A minibinder against a DUF1934 domain-containing protein

A tryptophan on one strand of the target, a DUF1934 domain-containing protein, offered its broad indole ring to an 80-residue minibinder. Every structure and verdict here reflected a computational prediction of the interface, not a laboratory measurement.

Target sequence: MKRKVKISFQTTTFIQGQQPDAFSFDTEGDLYIKGSASYLRFKETHAHKQDVFSTMKWDGRELMLIRQGTIIMRQSFLAKEETYGRYVTPEASWETKARTDTLLVQLPTGAKQKGRIYVRYQFFLQGQLTGEHEIRLAVERIE

Starting binder: EKAKLIKKIDNKEFGLILQFFKLGDRLFVVILKSKVDDEKDIDYIKEKAKEVAKEYGLKKVYFPVFEGDFLYYEPVELDN

Co-folded model of the target and the binder:
Amino acid sequence: MKRKVKISFQTTTFIQGQQPDAFSFDTEGDLYIKGSASYLRFKETHAHKQDVFSTMKWDGRELMLIRQGTIIMRQSFLAKEETYGRYVTPEASWETKARTDTLLVQLPTGAKQKGRIYVRYQFFLQGQLTGEHEIRLAVERIE
Amino acid sequence: EKAKLIKKIDNKEFGLILQFFKLGDRLFVVILKSKVDDEKDIDYIKEKAKEVAKEYGLKKVYFPVFEGDFLYYEPVELDN
């Protein structure tokens, strides 16, 4: 079953010695349940106006973020654990790692109209810490 | 095969960190700054990339940039 949703997406980047930077957008997407997993699929808008299709898969324990567009990305998150991912560009393939501090996923299923996704993690590219990220989604069903 | 970190610059005056990775004859300059919108920042980054490329004999330079957790490449060319 597929449901239309409104999404408020915010990401904040923390780099030591610098002011935090926040980037946000609103979009519409689809919430889809298949087997034991929920999928949230939506279009991201970036400063360069490039279309990126994002899928967040939630199985009750692991959140998987997949991006398809100008780059291909896959990164999972598990609360209080380290997980590996990958960024692929024409020029290189990058190994990534997320050290997740906090992960909260509450999808608007059943009788619930509103949900949210929150993840806070340290991000590593080729073994080098690049910063800490905070991703926040507010998700609301549209009938 | 795998890009390797060869140099790291932390410039507190410009409020940026640069991580330099080598893969074959390619240099990747990972820019860690929340906002890269000042011409002075861009000039600084280009100058440092030229220095490192020359030092290591690298001919192709790429600028992977993060906007939040999204990675993209700036089209920057270095002459000579």
């Amino acid at each position: 079953m597929k449901r239309k949703v409104k999404i408020s997406f915010q990401t904040t980047t923390f780099i030591q010695g610098q002011q935090p930077d926040a980037f946000s957008f609103d979009t519409e997407g689809d919430l889809y349940i298949k087997g034991s997993a929920s999928y949230l699929r939506f279009k991201e808008t970036h400063a360069h106006k490039q279309d990126v299709f994002s899928t967040m898969k939630w199985d009750g324990r692991e959140l998987m973020l997949i991006r398809q567009g100008t780059i291909i990305m896959r990164q999972s998150f598990l609360a209080k654990e380290e997980t590996y991912g990958r960024y692929v560009t024409p020029e290189a393939s990058w190994e990534t790692k997320a050290r997740t501090d906090t992960l909260l996923v509450q999808l608007p299923t059943g009788a619930k109209q509103k949900g949210r996704i929150y993840v806070r993690y340290q991000f590593f590219l080729q073994g080098q810490l690049t910063g800490e990220h905070e991703i926040r989604l507010a998700v609301e069903r549209i009938e | 095969e795998k890009a390797k970190l060869i140099k790291k610059i932390d410039n507190k005056e410009f409020g940026l960190i640069l991580q330099f990775f080598k893969l074959g004859d390619r240099l990747f300059v990972v820019i860690l700054k929340s906002k890269v919108d000042d011409e002075k920042d861009i000039d600084y980054i280009k100058e440092k990339a030229k220095e490192v490329a020359k030092e290591y004999g690298l001919k192709k330079v790429y600028f992977p940039v993060f906007e939040g957790d999204f990675l993209y490449y700036e089209p920057v060319e270095l002459d000579n």

Each round mutated the parent sequence, the best binder up to that point, and only an improvement replaced it.

Round 1 made R26->K on the binder's third strand, where arginine hydrogen-bonded to the backbone of target E91. The prediction: no change in binding. Lysine kept the bond, suggesting that either long, basic side chain could supply the donor.

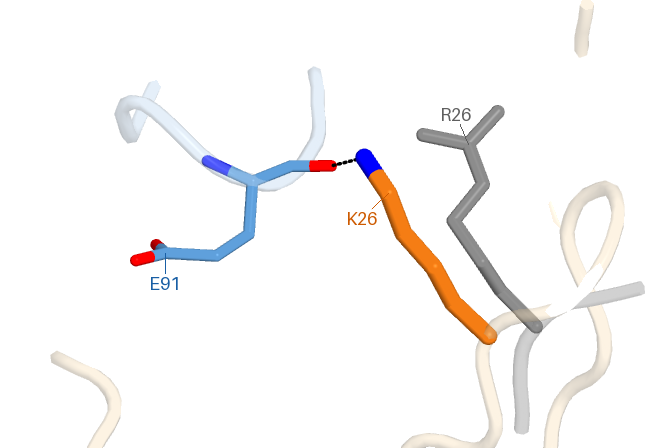
R26->K beside target E91, with the old side chain gray, the new one orange and the target blue. Each close-up shows one of several predicted models, with close polar atoms joined by dashes; some don't hold up in repeat predictions, and the text doesn't count them.

Round 2 combined F28->N/V30->W/F66->V on the third and fourth strands. F28 had lain against target E91, A92 and W94, V30 against target L125, and F66 against target F123 and L125. With these mutations, the binder was expected to bind far less avidly. No reliable pose emerged. Removing two aromatic rings while crowding a small position may have spoiled the hydrophobic fit, though no single mutation could be blamed.

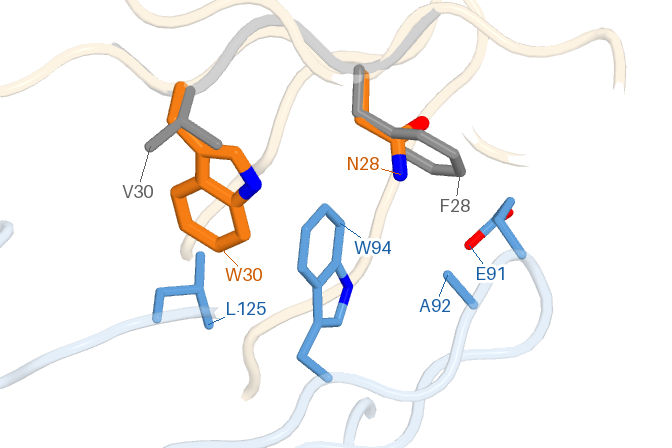
V30->W and F28->N, laid onto the parent's pose, near target E91, A92, W94 and L125.

Round 3, F28->Y/K35->H/F66->V, changed the same phenylalanines and a loop lysine that grazed target D21. The set was predicted to be severely detrimental to binding. Again the binder could not be placed with confidence. Both rounds had altered F28 and shortened F66, which hinted that at least one of these rings mattered.

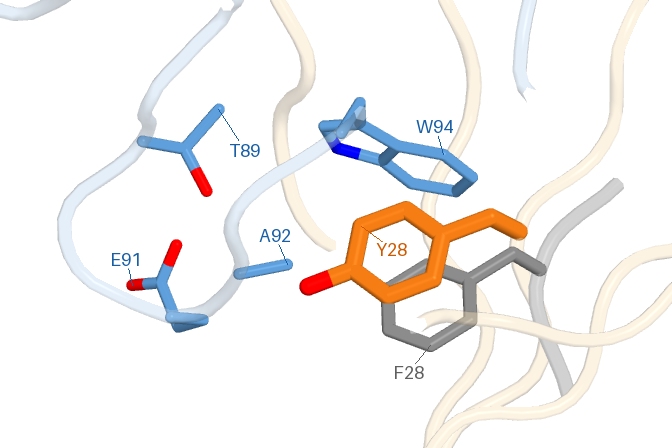
F28->Y among target T89, E91, A92 and W94.

Round 4 introduced A3->P/S34->N/V65->I. In the binder's loops, A3 touched target W94 and bonded through its backbone to target Q126, while S34 hydrogen-bonded to target Q18 and Q19 and touched D21. V65, on the fourth strand, had no lasting partner. The computed verdict: a better binder, which became the parent sequence.

P3 now also reached target A92, N34 added target I15 and a hydrogen bond to the backbone of target T13, and I65 met target H48. Elsewhere, binder K8 gained a bond to target Q128, although binder V30 and F66 lost their packing. Slightly larger side chains may have extended the interface, but their contributions could not be separated.

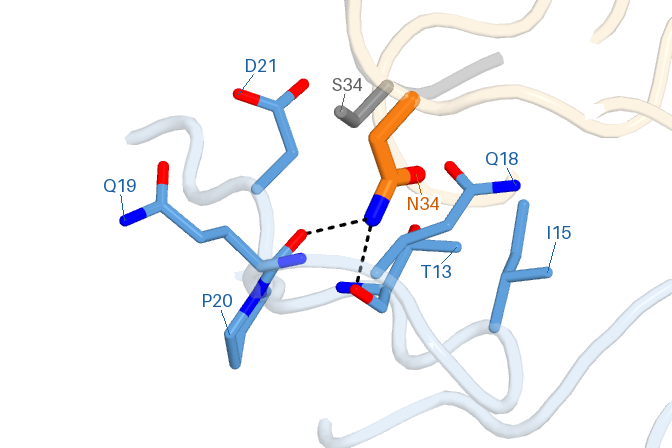
S34->N beside target T13, I15, Q18, Q19 and D21.

Round 5 made K8->A on the first strand, at the lysine bonded to target Q128. With alanine, the binder was expected to hold the target less avidly. A8 made no persistent contact, probably because a methyl group had neither the reach nor a donor for the glutamine's amide.

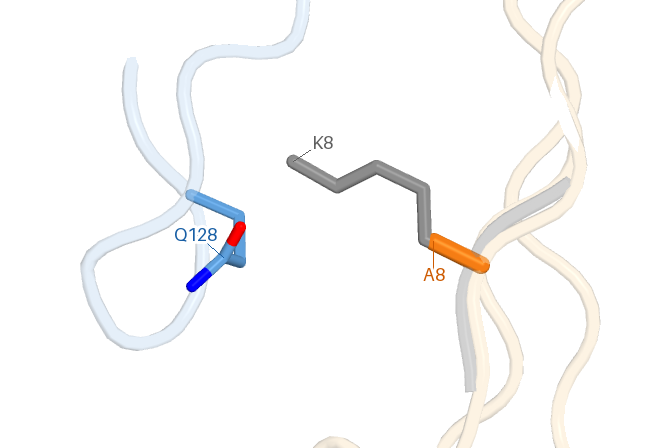
K8->A opposite target Q128.

Round 6 tried K2->R/R26->F/F70->W. Loop residue K2 formed a salt bridge with target E95 near the like-charged target R86, and R26 bonded to target E91. F70, on the fifth strand, sat among target H46, V52, R67 and I71. The combination was predicted to be detrimental to binding. R2 kept the bridge and W70 additionally reached target M73, but F26 lost its partner. The missing donor or the bulkier ring might have outweighed the added packing.

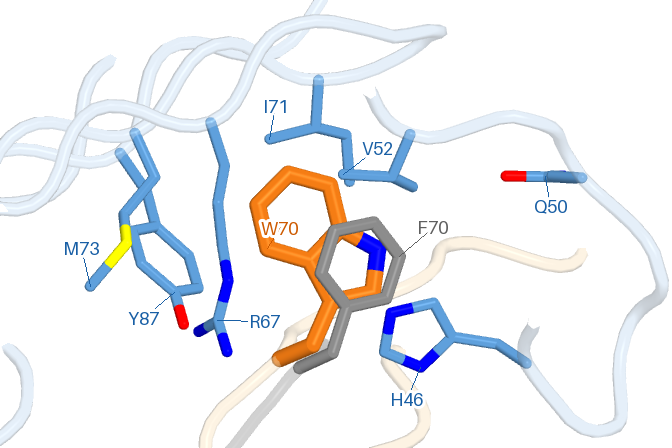
F70->W among target H46, V52, R67, I71 and M73.

Round 7 made Y72->H, at a fifth-strand tyrosine resting on target H48 and Q50. The modelled result: essentially unchanged binding. Histidine still lay against target H48, so a smaller ring apparently sufficed.

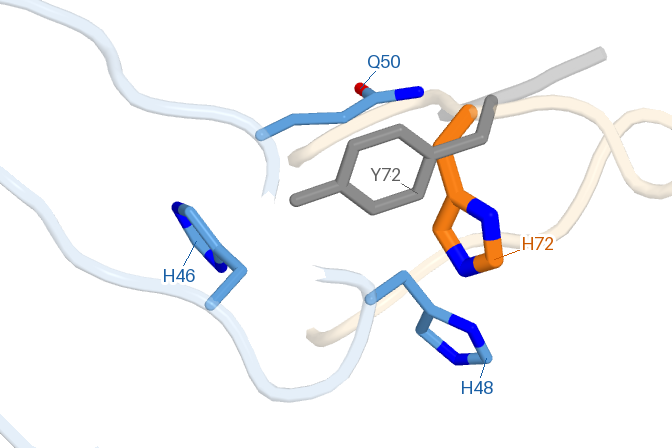
Y72->H near target H46, H48 and Q50.

Round 8 placed L71->Y next door, where leucine leaned on target Y87 and bonded to it through the binder's backbone. With tyrosine, the binder was expected to bind much as before. Both contacts survived and the ring reached target L125, an addition that seemed to count for little.

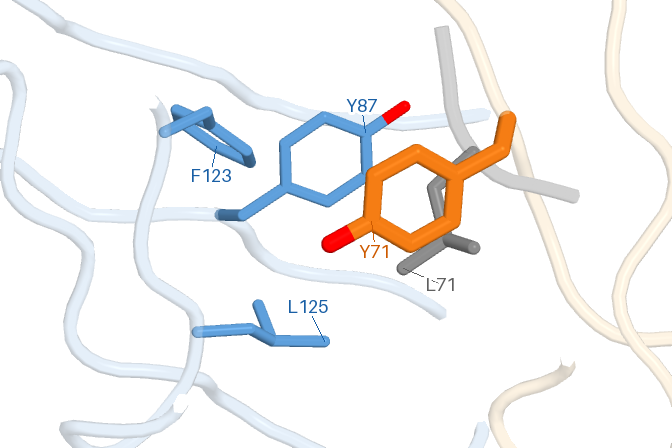
L71->Y beside target Y87, F123 and L125.

Round 9, L71->K, put a charge at that same contact with target Y87. It was predicted to be neutral for binding. Lysine found no stable partner and the pose shifted, drawing binder E67 off target F23 and H46 while bringing binder P64 to target W94 and binder F70 to target F9. Gains and losses may have cancelled.

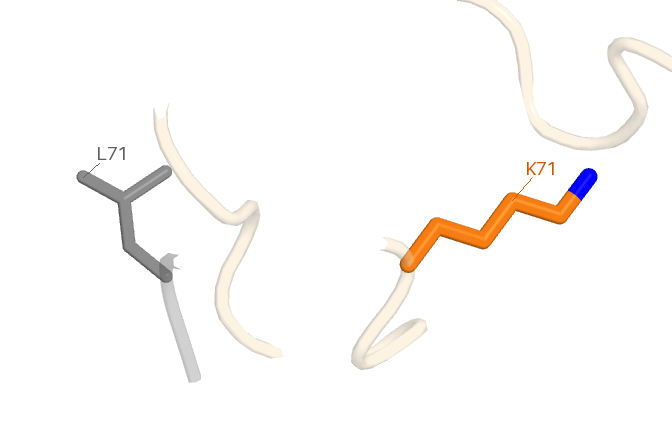
L71->K, with the old binder laid onto the new pose.

Round 10 made E1->N at the binder's amino terminus, which had no regular contact with the target. The prediction: binding about the same. Asparagine only brushed target S93, consistent with a position on the fringe of the interface.

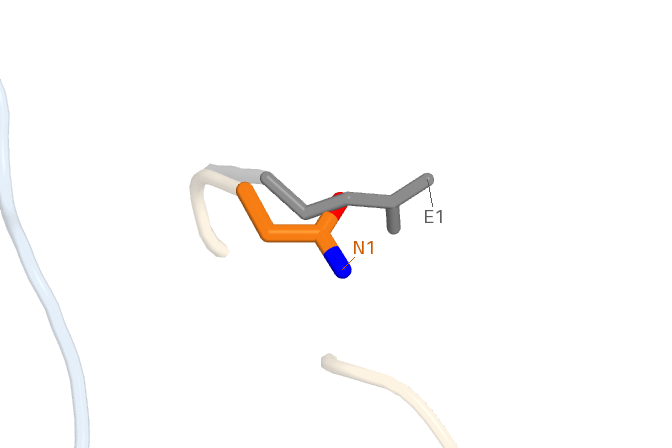
E1->N in close-up.

Round 11 combined Q19->N/E67->M/Y73->R. Second-strand Q19 touched target Q128 and bonded to the backbone of target L129. Fourth-strand E67 lay against target F23, H46 and A47, hydrogen-bonding to the latter two, and fifth-strand Y73 touched target W94. With all three replaced, the binder was expected to bind about as avidly as before.

In a shifted pose, N19 and M67 made only glancing contacts, while R73 hydrogen-bonded to target H48. That bond and new packing elsewhere, including binder V30 on target L125, may have offset the lost polar interactions.

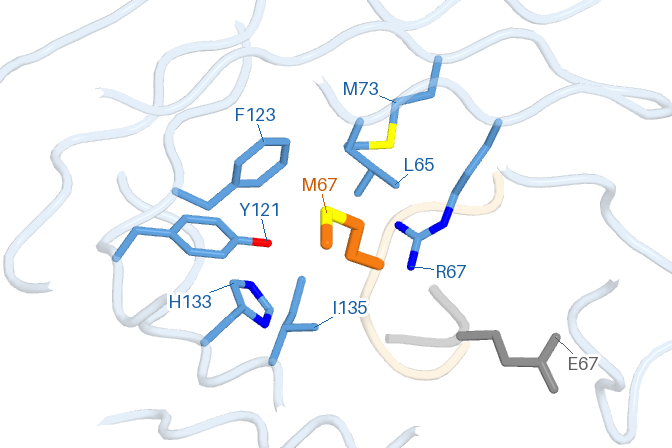
E67->M, with the old binder laid onto the new pose, near target R67, F123 and H133.

Round 12 tried L23->V/K33->N/Y62->R. Second-strand L23 touched target A92, loop residue K33 touched target Q18, and fourth-strand Y62 covered target E91. These mutations were predicted to be highly detrimental to binding. V23 kept its contact and R62 even formed a salt bridge with target E91, but N33 scarcely reached the target, and binder Q19 and F21 lost their links to target L129 and Q128, respectively. A new charge pair apparently could not repay this loosening, whose source remained unclear.

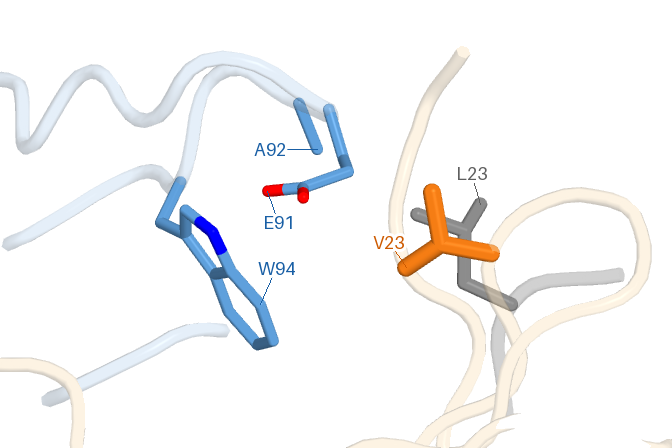
L23->V near target E91, A92 and W94.

Round 13 made P3->I/K8->R/D69->Y. P3 met target A92, W94 and Q126, and K8 bonded to target Q128. Loop residue D69 paired with target R67, bonded to target Y121 and touched target H133. The computed outcome: no appreciable change in binding. I3 gave up target A92 and R8 lost its bond, whereas Y69 spread over target F9, L65, R67, M73 and I135. This largely hydrophobic packing may have compensated for the polar losses.

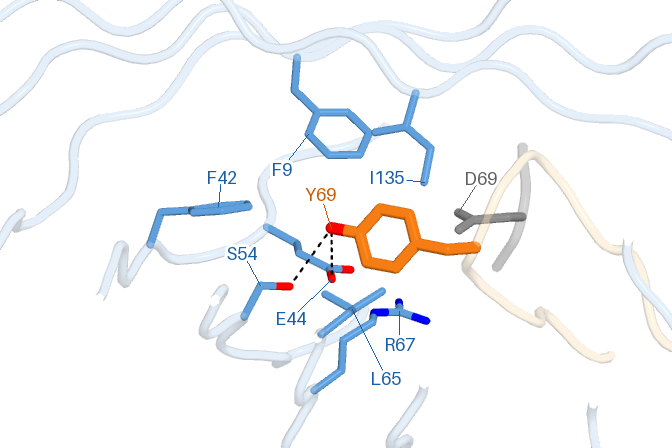
D69->Y among target F9, L65, R67 and I135.

Round 14, Y73->F, removed the hydroxyl from a ring lying on target W94. With phenylalanine, the binder was expected to bind more avidly, and the mutation joined the parent sequence. F73 touched target T89 as well as W94. The plain ring may have settled more easily there, with no hydroxyl to strip of water.

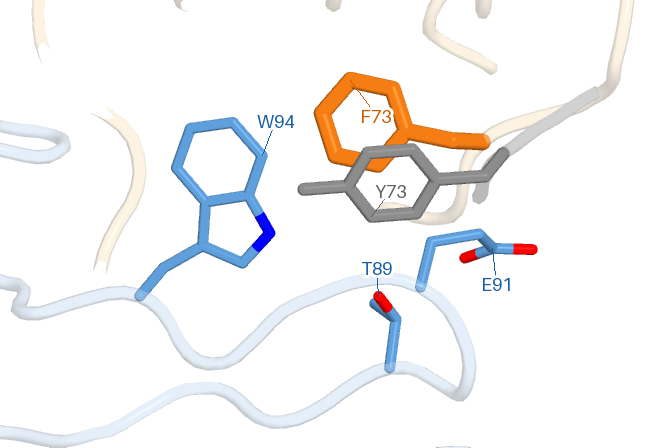
Y73->F beside target T89, E91 and W94.

Round 15 combined F28->Y/E67->F/F70->W. F28 lay on target E91, A92 and W94, E67 on target F23, H46 and A47, and F70 among target H46, V52, R67 and I71. The set was predicted to be strongly detrimental to binding. Y28 retained only target W94, F67 touched target H46 without hydrogen bonds, and W70 exchanged target H46 for M73. Binder Y72 also lost target H48. The larger side chains probably fitted poorly, although their separate costs were unknown.

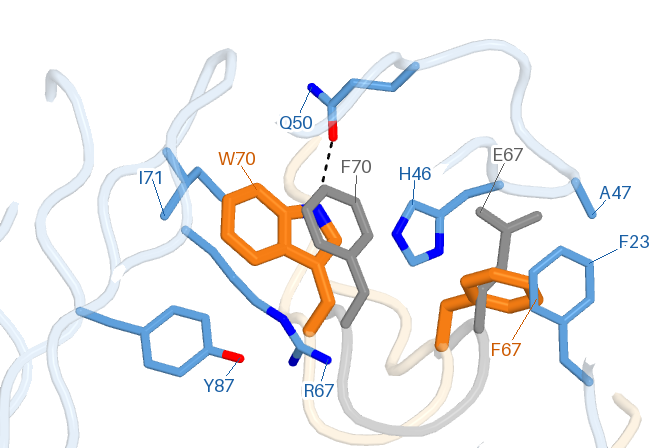
F70->W and E67->F near target F23, H46, A47, R67 and I71.

Round 16 made F21->V on the second strand, where the ring spanned target W94, Q126 and Q128. The prediction: a far worse binder. Valine reached only the tryptophan, binder P3 and F28 slipped off target A92, and binder K8 lost target Q128. Such wide effects from one mutation suggested that F21 also seated the contacts around it.

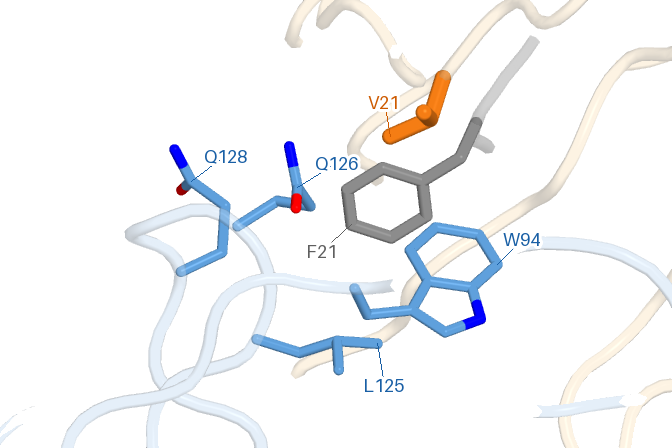
F21->V opposite target W94, L125, Q126 and Q128.

Round 17, E67->T, changed the glutamate that bonded to target H46 and the backbone of target A47. With threonine, the binder was expected to bind less avidly. T67 still touched target F23 and H46 but made neither hydrogen bond, so the carboxylate's reach probably mattered in this pose.

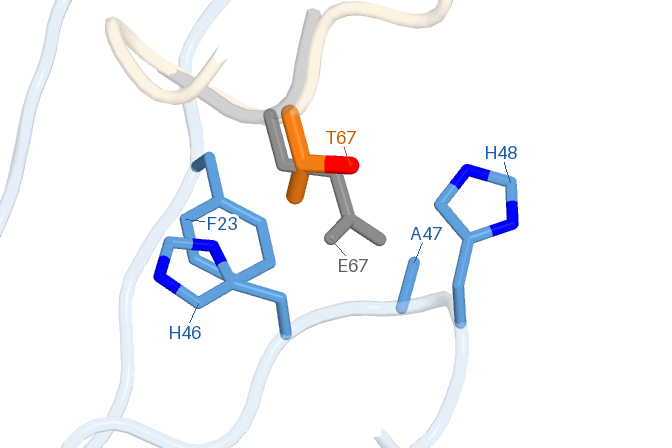
E67->T beside target F23, H46, A47 and H48.

Round 18 made P64->I at a fourth-strand proline with no sustained target contact. Applied to this binder, it was predicted to be beneficial for binding, and it was kept. I64 packed against target W94, while binder L32 gained target I15 and binder F66 gained target F123 and T130. Isoleucine suits a strand better than proline does, so it may have both covered the indole and steadied its neighbors.

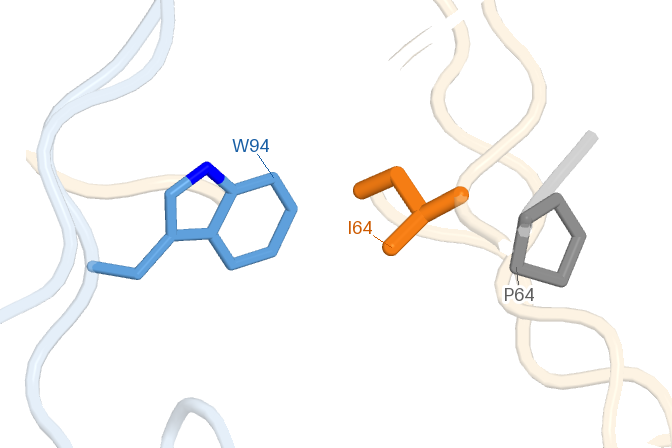
P64->I beside target W94.

The best design thus carried A3->P/S34->N/P64->I/V65->I/Y73->F. Its interface was modelled with confidence, and it was predicted to bind far better than the starting binder.

Final binder: EKPKLIKKIDNKEFGLILQFFKLGDRLFVVILKNKVDDEKDIDYIKEKAKEVAKEYGLKKVYFIIFEGDFLYFEPVELDN

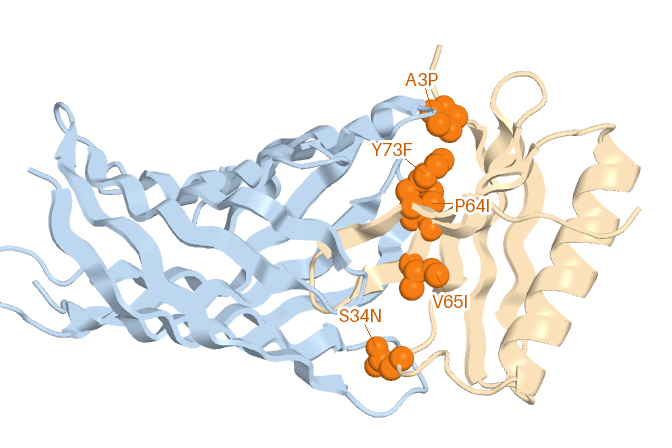
The final complex, with the target pale blue, the binder pale orange and the side chains that differ from the start as orange spheres.

The predictions favored a hydrophobic cover around target W94, built from binder F21, F28, P3 and I64, with phenylalanine rather than tyrosine nearby at 73. Single mutations supported positions 21, 64 and 73, whereas the case for binder P3, N34, F28, F66 and F70 rested on combinations. They also favored polar side chains long enough to reach their partners, namely binder K8 for target Q128 and binder E67 for target H46 and A47. Binder positions 1, 71 and 72 tolerated the substitutions tried, and 26 accepted lysine. The changes to avoid were shrinking F21, shortening K8 or E67 without compensation, replacing F28 and F66 together, altering L23, K33 and Y62 together, and crowding positions 28, 67 and 70 at once with larger aromatic side chains.